A nanobody against chlorophyllide reductase

The surface covered by this nanobody lies mostly toward the C-terminal end of a chlorophyllide reductase sequence from Hyphomicrobiales. It comprises a largely nonpolar helical face, neighboring loops, and a short strand with basic side chains in and around it.

Target sequence: MPFFHRKTALAIVGAAATLMQPFAATALPSTAKGQISVGQVMEMIEKADSSPTARQTLVAYVAGVGEAAGVMVDTIGNGGSRIVSCKNAFRLDTGSVRAALKTGAPRQSTWSETPATPLIVADMVKRAGCRIKN

Starting nanobody: QVQLVESGGGLVQAEGSLRLSCLVSGDTFYLVWMGWYRQAPGKQREFVARILDPDYTYYADSVRGRFTISKDNSKKTLYLQMGSLQPEDTAVYYCRLESDEDYWGQGTQVTVSS

Co-folded model of the target and the binder:
């Protein structure tokens, strides 16, 4: 009977110890319904110059909002539904986002419970001159 | 284009109630702010309330808790329910639709007697 030397303690532990922390949890909360709050977006804007994570998260959020709105506008008319038609292209940047949030939620005391995305989209579609066509 | 026509103004006693309506005709808008503004004699036009949808309403401090803005998209009508009216609420009330073009109604007079 042959004896086997077994040196098999090679568990390939694919330890993906990813330091994949989401953008550091903001000091300001999401809304009670789990939506991104005006407070969270304003904090990202305020920290963008000093925090690369805040800047990257802000850029991704703003781009995502604009791209999603564009996809929806492009697809809504199929199947005989009403079509959203806009005079100009969608444009978002940090300046327009800050302005939309301050205009739509002028009282800072309400920011933690005010969803940010509808205010930003409303300002964007306003500036683009969007209508529902029949 | 767009026309805004206010109605429902009139004379009412202090502590009374009144409901203003604003009928929107013409183009249909995707996600638009509408609101009410007022101008008392000798004063600048001032913000009263605005709405994007039922979950997003904002009020001037002077009317918070007394006035309620709402809209009915099927009737293309914006409303302002005004309660606990005071003489200081006397003004012409204007409906506004805030698109790329800024639309205003002609106004409706509200007079609150003491």
């Amino acid at each position: 009977m042959p004896f086997f030397h077994r040196k098999t303690a090679l568990a390939i532990v694919g330890a993906a110890a990813t330091l994949m922390q989401p953008f550091a949890a903001t000091a300001l909360p999401s809304t009670a319904k789990g939506q991104i709050s005006v407070g969270q977006v304003m904090e990202m804007i305020e920290k963008a110059d000093s925090s690369p994570t805040a800047r990257q998260t802000l850029v991704a959020y703003v781009a995502g909002v604009g791209e999603a709105a564009g996809v929806m506008v492009d697809t809504i008319g199929n199947g005989g539904s009403r079509i959203v038609s806009c005079k100009n292209a969608f444009r978002l940047d940090t300046g327009s986002v800050r302005a939309a949030l301050k205009t739509g939620a002028p009282r800072q005391s309400t920011w933690s419970e005010t969803p940010a995305t509808p205010l930003i989209v409303a300002d964007m579609v306003k500036r683009a001159g969007c209508r529902i066509k029949n | 284009q767009v026309q805004l026509v206010e109605s429902g103004g009139g004379l009412v006693q202090a502590e009374g109630s009144l409901r203003l309506s604003c009928l929107v005709s013409g183009d249909t808008f995707y996600l638009v702010w509408m609101g009410w503004y007022r101008q008392a004699p000798g004063k600048q036009r001032e913000f009263v309330a605005r709405i994007l949808d039922p979950d997003y309403t904002y009020y001037a401090d002077s009317v918070r808790g007394r006035f309620t803005i709402s809209k009915d998209n099927s009737k293309k009508t914006l409303y302002l329910q005004m309660g606990s009216l005071q003489p200081e609420d006397t003004a012409v009330y204007y409906c506004r639709l805030e698109s790329d073009e800024d639309y205003w109604g002609q106004g409706t007079q509200v007079t609150v007697s003491s």

At the outset, the binder's CDR1 lies along target residues R131 and I132 and reaches the helix at V121 and A122. CDR2 covers G104, P115 and P118, while CDR3 meets K87 and R131. Numbering is sequential along each chain, and every substitution is in the binder. All structures and changes in binding described here are computed, not measured.

The first mutant is D100->S, in CDR3. The aspartate forms salt bridges with target K87 and R131, rests on G129 and shares a backbone hydrogen bond with K126. Engineered into the starting design, the substitution is predicted to loosen binding greatly. No reliable pose emerges, probably because a neutral serine cannot replace the ion pairs.

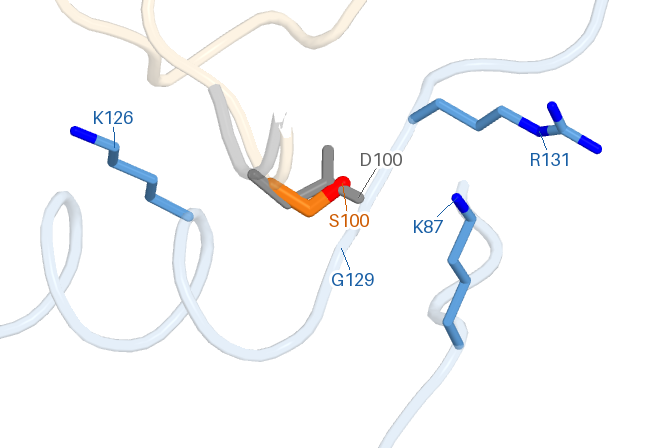
D100->S beside target K87, K126, G129 and R131, with the old side chain gray, the new one orange and the target blue. In every panel, a dashed line is a polar contact in that particular model; the description keeps to bonds found in a majority of the models.

Y58->F alters a CDR2 tyrosine that lies against target G104 and A105 and hydrogen-bonds to the G104 backbone. This variant is predicted to bind much worse, and its placement is uncertain. Phenylalanine lacks only the hydroxyl, which suggests that the hydrogen bond matters.

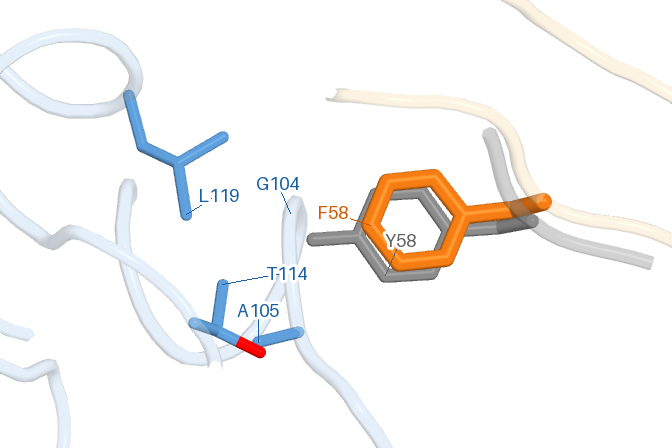
Y58->F with target G104, A105, T114 and L119.

Y58->H puts a smaller, polar ring against the same target residues. When introduced into the starting design, it improves predicted binding, and the mutant becomes the best design so far. Histidine keeps the hydrogen bond to G104 and touches G104 and P106, so a ring able to donate a hydrogen bond seems to suit this site. CDR1 also shifts: binder F29 moves from R131 to V125 and C130, T28 loses its packing on I132, and D27 gives up its R131 salt bridge while gaining contact with K133. The gain therefore need not be purely local.

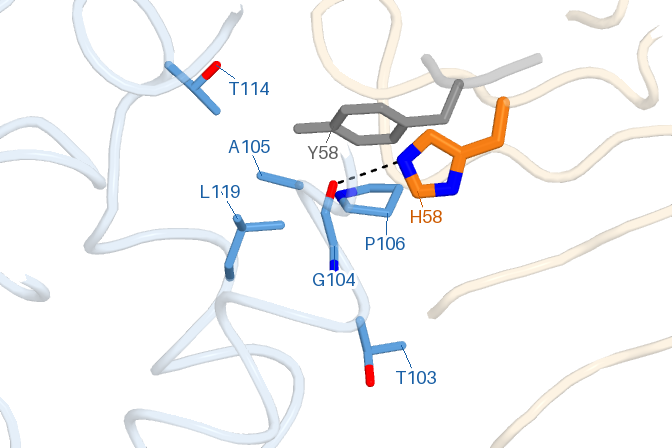
Y58->H with target T103, G104, A105 and P106.

D27->K reverses a charge in CDR1, where the aspartate now touches target K133 and hydrogen-bonds through its backbone to R131. The computed change in binding is a large decrease. The mutant has no well-defined pose, and repulsion from these basic neighbors may contribute.

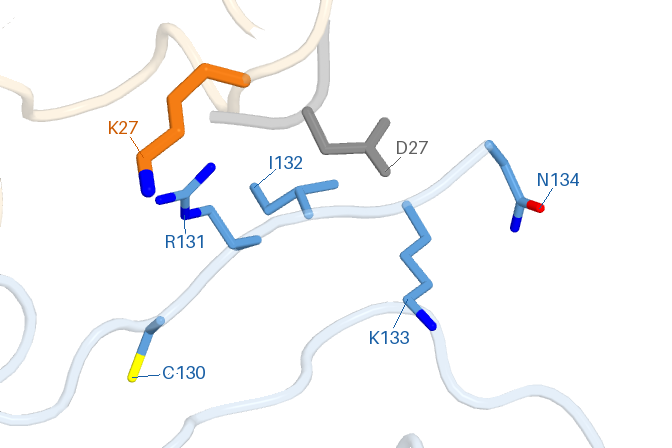
D27->K laid onto the earlier pose, near target R131, I132 and K133.

D27->W replaces the same aspartate with a large aromatic residue. In the best design so far, it is predicted to preserve binding, and it is not adopted. Tryptophan lies against target R131. Binder T28 trades its backbone hydrogen bond with I132 for packing, and F29 leaves V125 and C130. Negative charge thus appears dispensable at position 27, perhaps because the new contacts compensate.

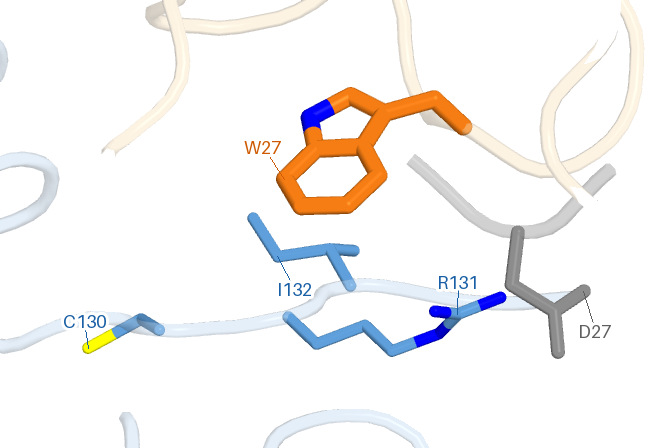
D27->W with target C130, R131 and I132, the old binder laid onto the new pose.

D100->W brings tryptophan to the aspartate that bridges target K87 and R131 over G129. This variant is expected to bind far more weakly. The model gives no dependable pose; the indole has no charge to offer and may also be too bulky.

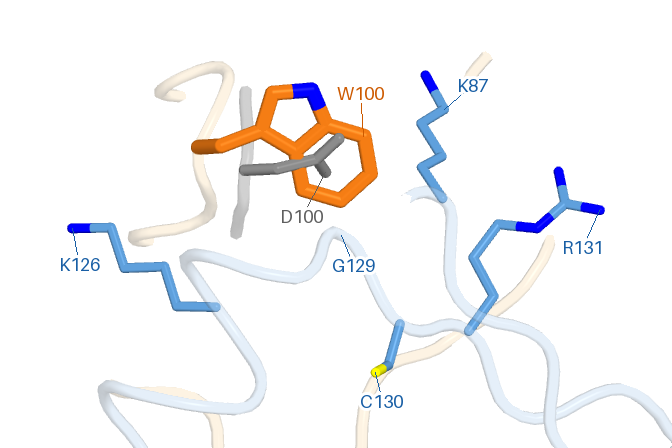
D100->W with target K87, K126, G129 and R131.

D100->E keeps the charge that pairs with K87 and R131 but lengthens the side chain by a methylene. When introduced, it severely impairs predicted binding. Glutamate still pairs with K87 and touches G129, but the R131 salt bridge is gone. The site apparently reads the placement of the carboxylate as well as its charge.

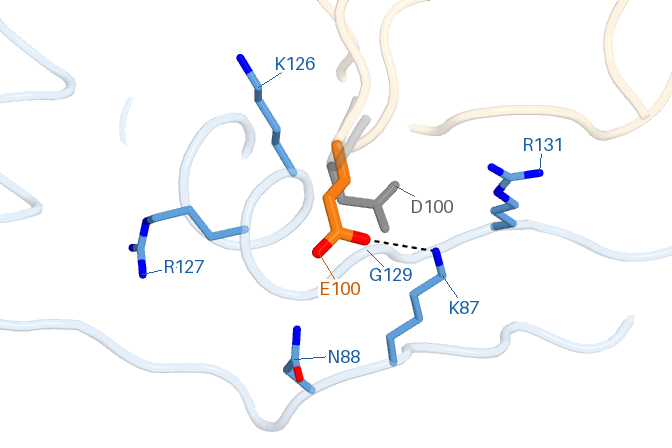
D100->E with target K87, K126, G129 and R131.

L31->F enlarges a CDR1 residue that sits on V121 and A122 of the target helix. The computed change in binding is negligible, so leucine stays. The ring contacts P118 and A122, while binder F29 exchanges V125 and I132 for R131 and D27 leaves K133. One set of contacts seems simply to replace another.

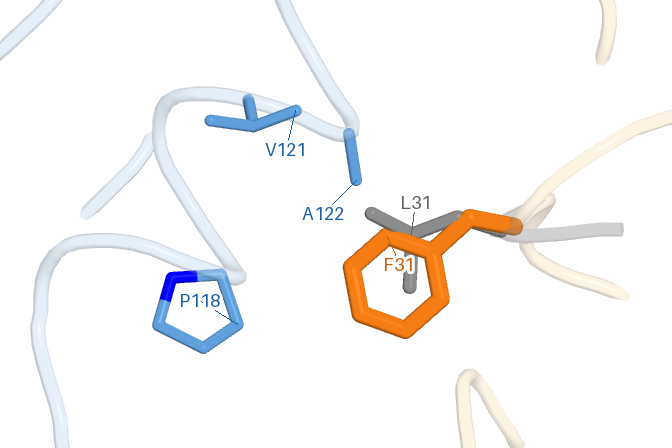
L31->F with target P118, V121 and A122.

D100->G removes the side chain that pairs with target K87 and R131. The substitution is predicted to weaken binding sharply, and no convincing pose is found. Glycine adds no bulk, so the lost carboxylate is the likelier cause, possibly along with a more flexible loop.

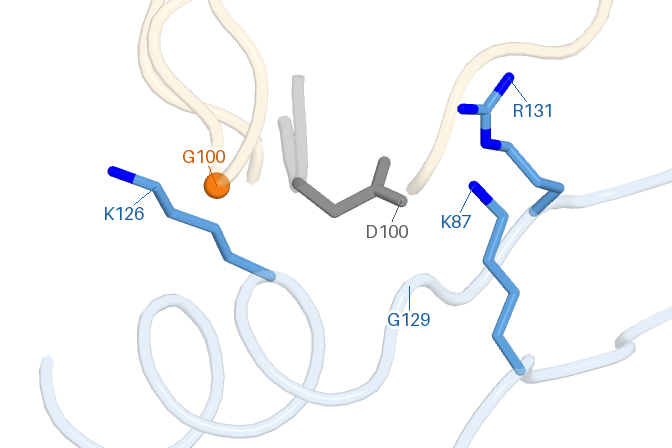
D100->G laid onto the earlier pose, near target K87, G129 and R131.

F29->Y adds a hydroxyl to the CDR1 ring that nestles against target V125, C130 and I132. The variant is predicted to bind about as well and is not retained. Tyrosine lies on R131 instead, and the backbone of binder G26 gains a hydrogen bond to N134. These contacts may offset the loss of nonpolar packing.

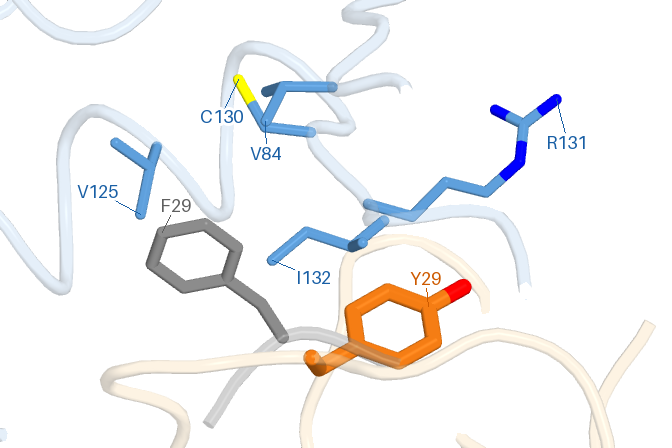
F29->Y with target V125, C130, R131 and I132.

D27->G strips away the side chain that touches target K133, at a residue whose backbone bonds to R131. In this binder it markedly impairs predicted binding and leaves the pose unresolved. Since tryptophan is tolerated, charge loss alone is an unlikely explanation. Glycine may make CDR1 too flexible or leave too little contact surface.

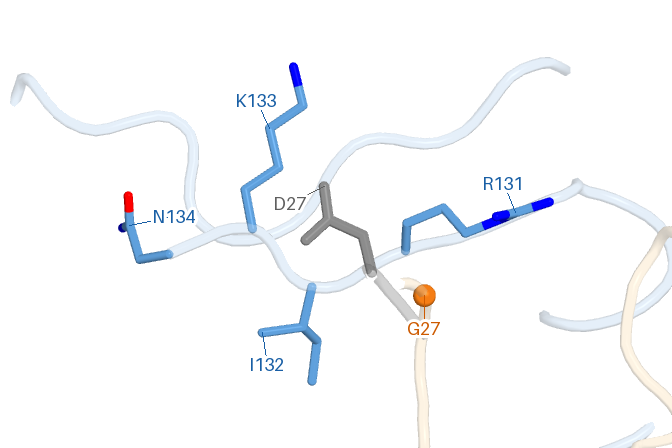
D27->G laid onto the earlier pose, near target R131, K133 and N134.

Y103->D changes a CDR3 tyrosine that hydrogen-bonds to target R131. The computed change in binding is an increase, and the best design so far now carries Y58->H/Y103->D. The aspartate makes no persistent contact with the target, so contacts do not explain the gain. Longer-range attraction to the basic patch is one possibility.

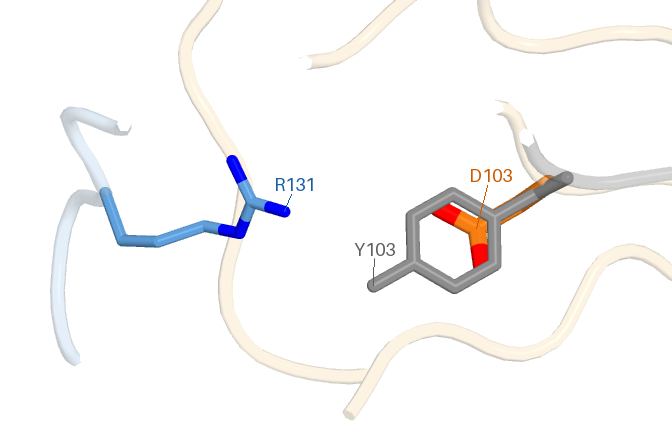
Y103->D with target R131.

L31->F returns in this new background, where leucine still rests on target V121 and A122. The substitution is predicted to leave binding much as it is, and is again set aside. The ring once more meets P118 and A122, suggesting that this face accepts either nonpolar side chain.

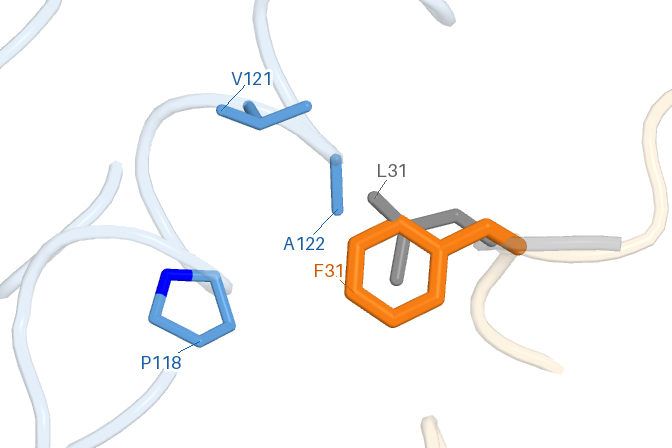
L31->F in the Y103->D background, with target P118, V121 and A122.

Y56->R replaces a CDR2 tyrosine that spreads over target T114, P115, P118 and L119 and hydrogen-bonds to the P115 backbone. This variant is expected to bind much less well, and it cannot be placed with confidence. Prolines are good partners for aromatic rings, and a flexible, charged arginine probably covers them poorly.

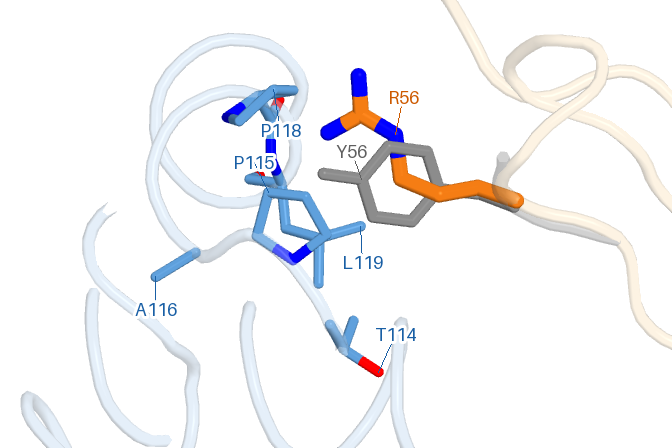
Y56->R laid onto the earlier pose, near target T114, P115, P118 and L119.

D100->M offers a flexible, nonpolar chain in place of the carboxylate between target K87 and R131. When introduced, it greatly impairs predicted binding. Methionine keeps the contact with G129 but forms no salt bridge, so occupying the space seems insufficient.

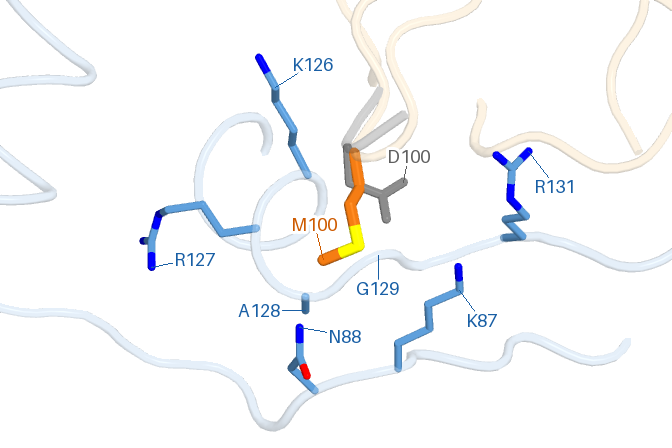
D100->M with target K87, K126, G129 and R131.

T28->K alters a CDR1 residue whose backbone hydrogen-bonds to that of target I132. The computed change is a steep fall in binding, with no trustworthy pose. A backbone contact does not by itself explain this. Lysine may be repelled by nearby R131 and K133, or the branched threonine may help to keep the chain extended.

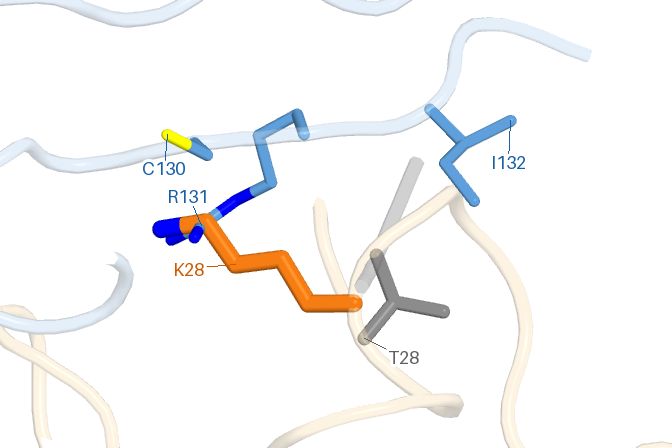
T28->K laid onto the earlier pose, near target C130, R131 and I132.

S99->D changes a CDR3 serine that only grazes target K126 and R131. Engineered into the best design so far, it is predicted to tighten binding, and it is carried forward. The aspartate lies against R131 and forms a salt bridge with it, while the backbone of binder D27 regains its hydrogen bond to that arginine. Turning a marginal contact into an ion pair is the likely source of the gain.

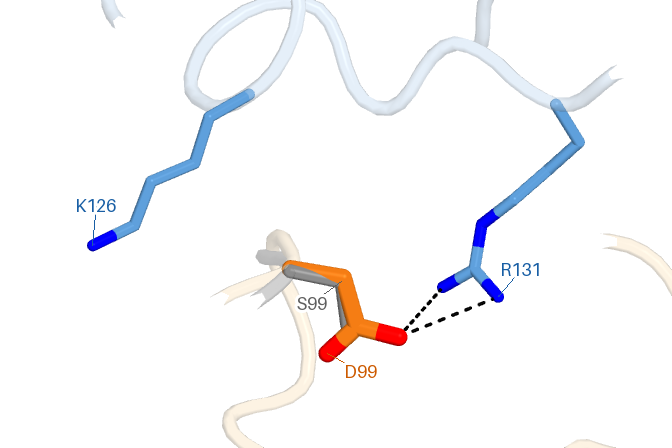
S99->D with target K126 and R131.

F29->W enlarges the ring that now contacts target V125, C130, R131 and I132. The variant is predicted to bind about the same, so phenylalanine remains. Tryptophan keeps these partners and reaches V84, and binder G26 gains a backbone hydrogen bond to N134, but L31 loses V121. The gains and the loss may cancel.

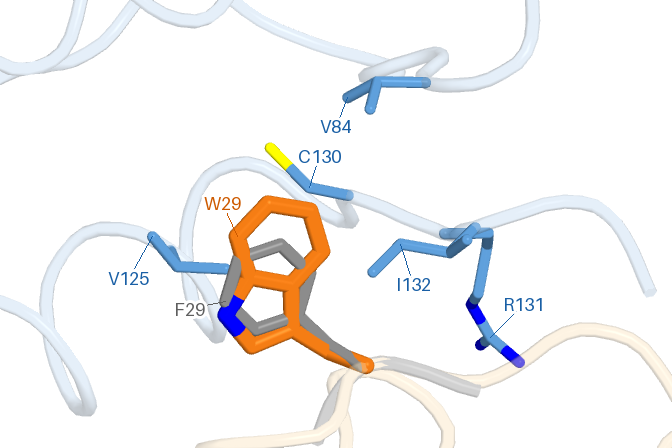
F29->W with target V84, V125, C130, R131 and I132.

The best design overall is Y58->H/S99->D/Y103->D. It is predicted to bind far better than the starting nanobody, and its interface is modelled with confidence.

Final nanobody: QVQLVESGGGLVQAEGSLRLSCLVSGDTFYLVWMGWYRQAPGKQREFVARILDPDYTHYADSVRGRFTISKDNSKKTLYLQMGSLQPEDTAVYYCRLEDDEDDWGQGTQVTVSS

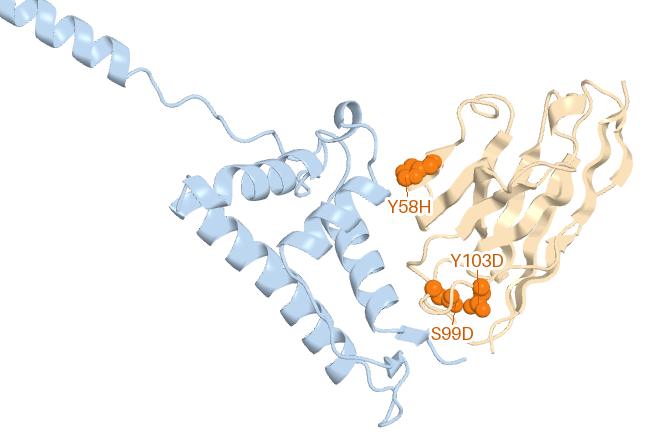
The final complex, with the target pale blue, the binder pale orange and the side chains that differ from the start as orange spheres.

The predictions favor an acidic CDR3 facing target K87 and R131. Binder D100 is the most clearly constrained position, since serine, tryptophan, glycine, methionine and even glutamate all serve much worse. D99 adds a salt bridge to R131, E101 pairs with K87, and aspartate is preferred to tyrosine at 103 despite making no lasting contact.

In CDR2, they favor rings that can also bond to the target backbone: tyrosine at 56 over P115 and P118, and histidine at 58 against G104. In CDR1, they accept any of the tested aromatic residues at 29 and leucine or phenylalanine at 31, with no advantage from extra bulk, while T28 pairs its backbone with target I132. Binder Y30, W33 and L52 supply further packing but are untested. The changes to avoid, by these predictions, are replacing D100, positive charge at 27, 28 or 56, glycine at 27, and loss of the hydrogen-bond donor at 58.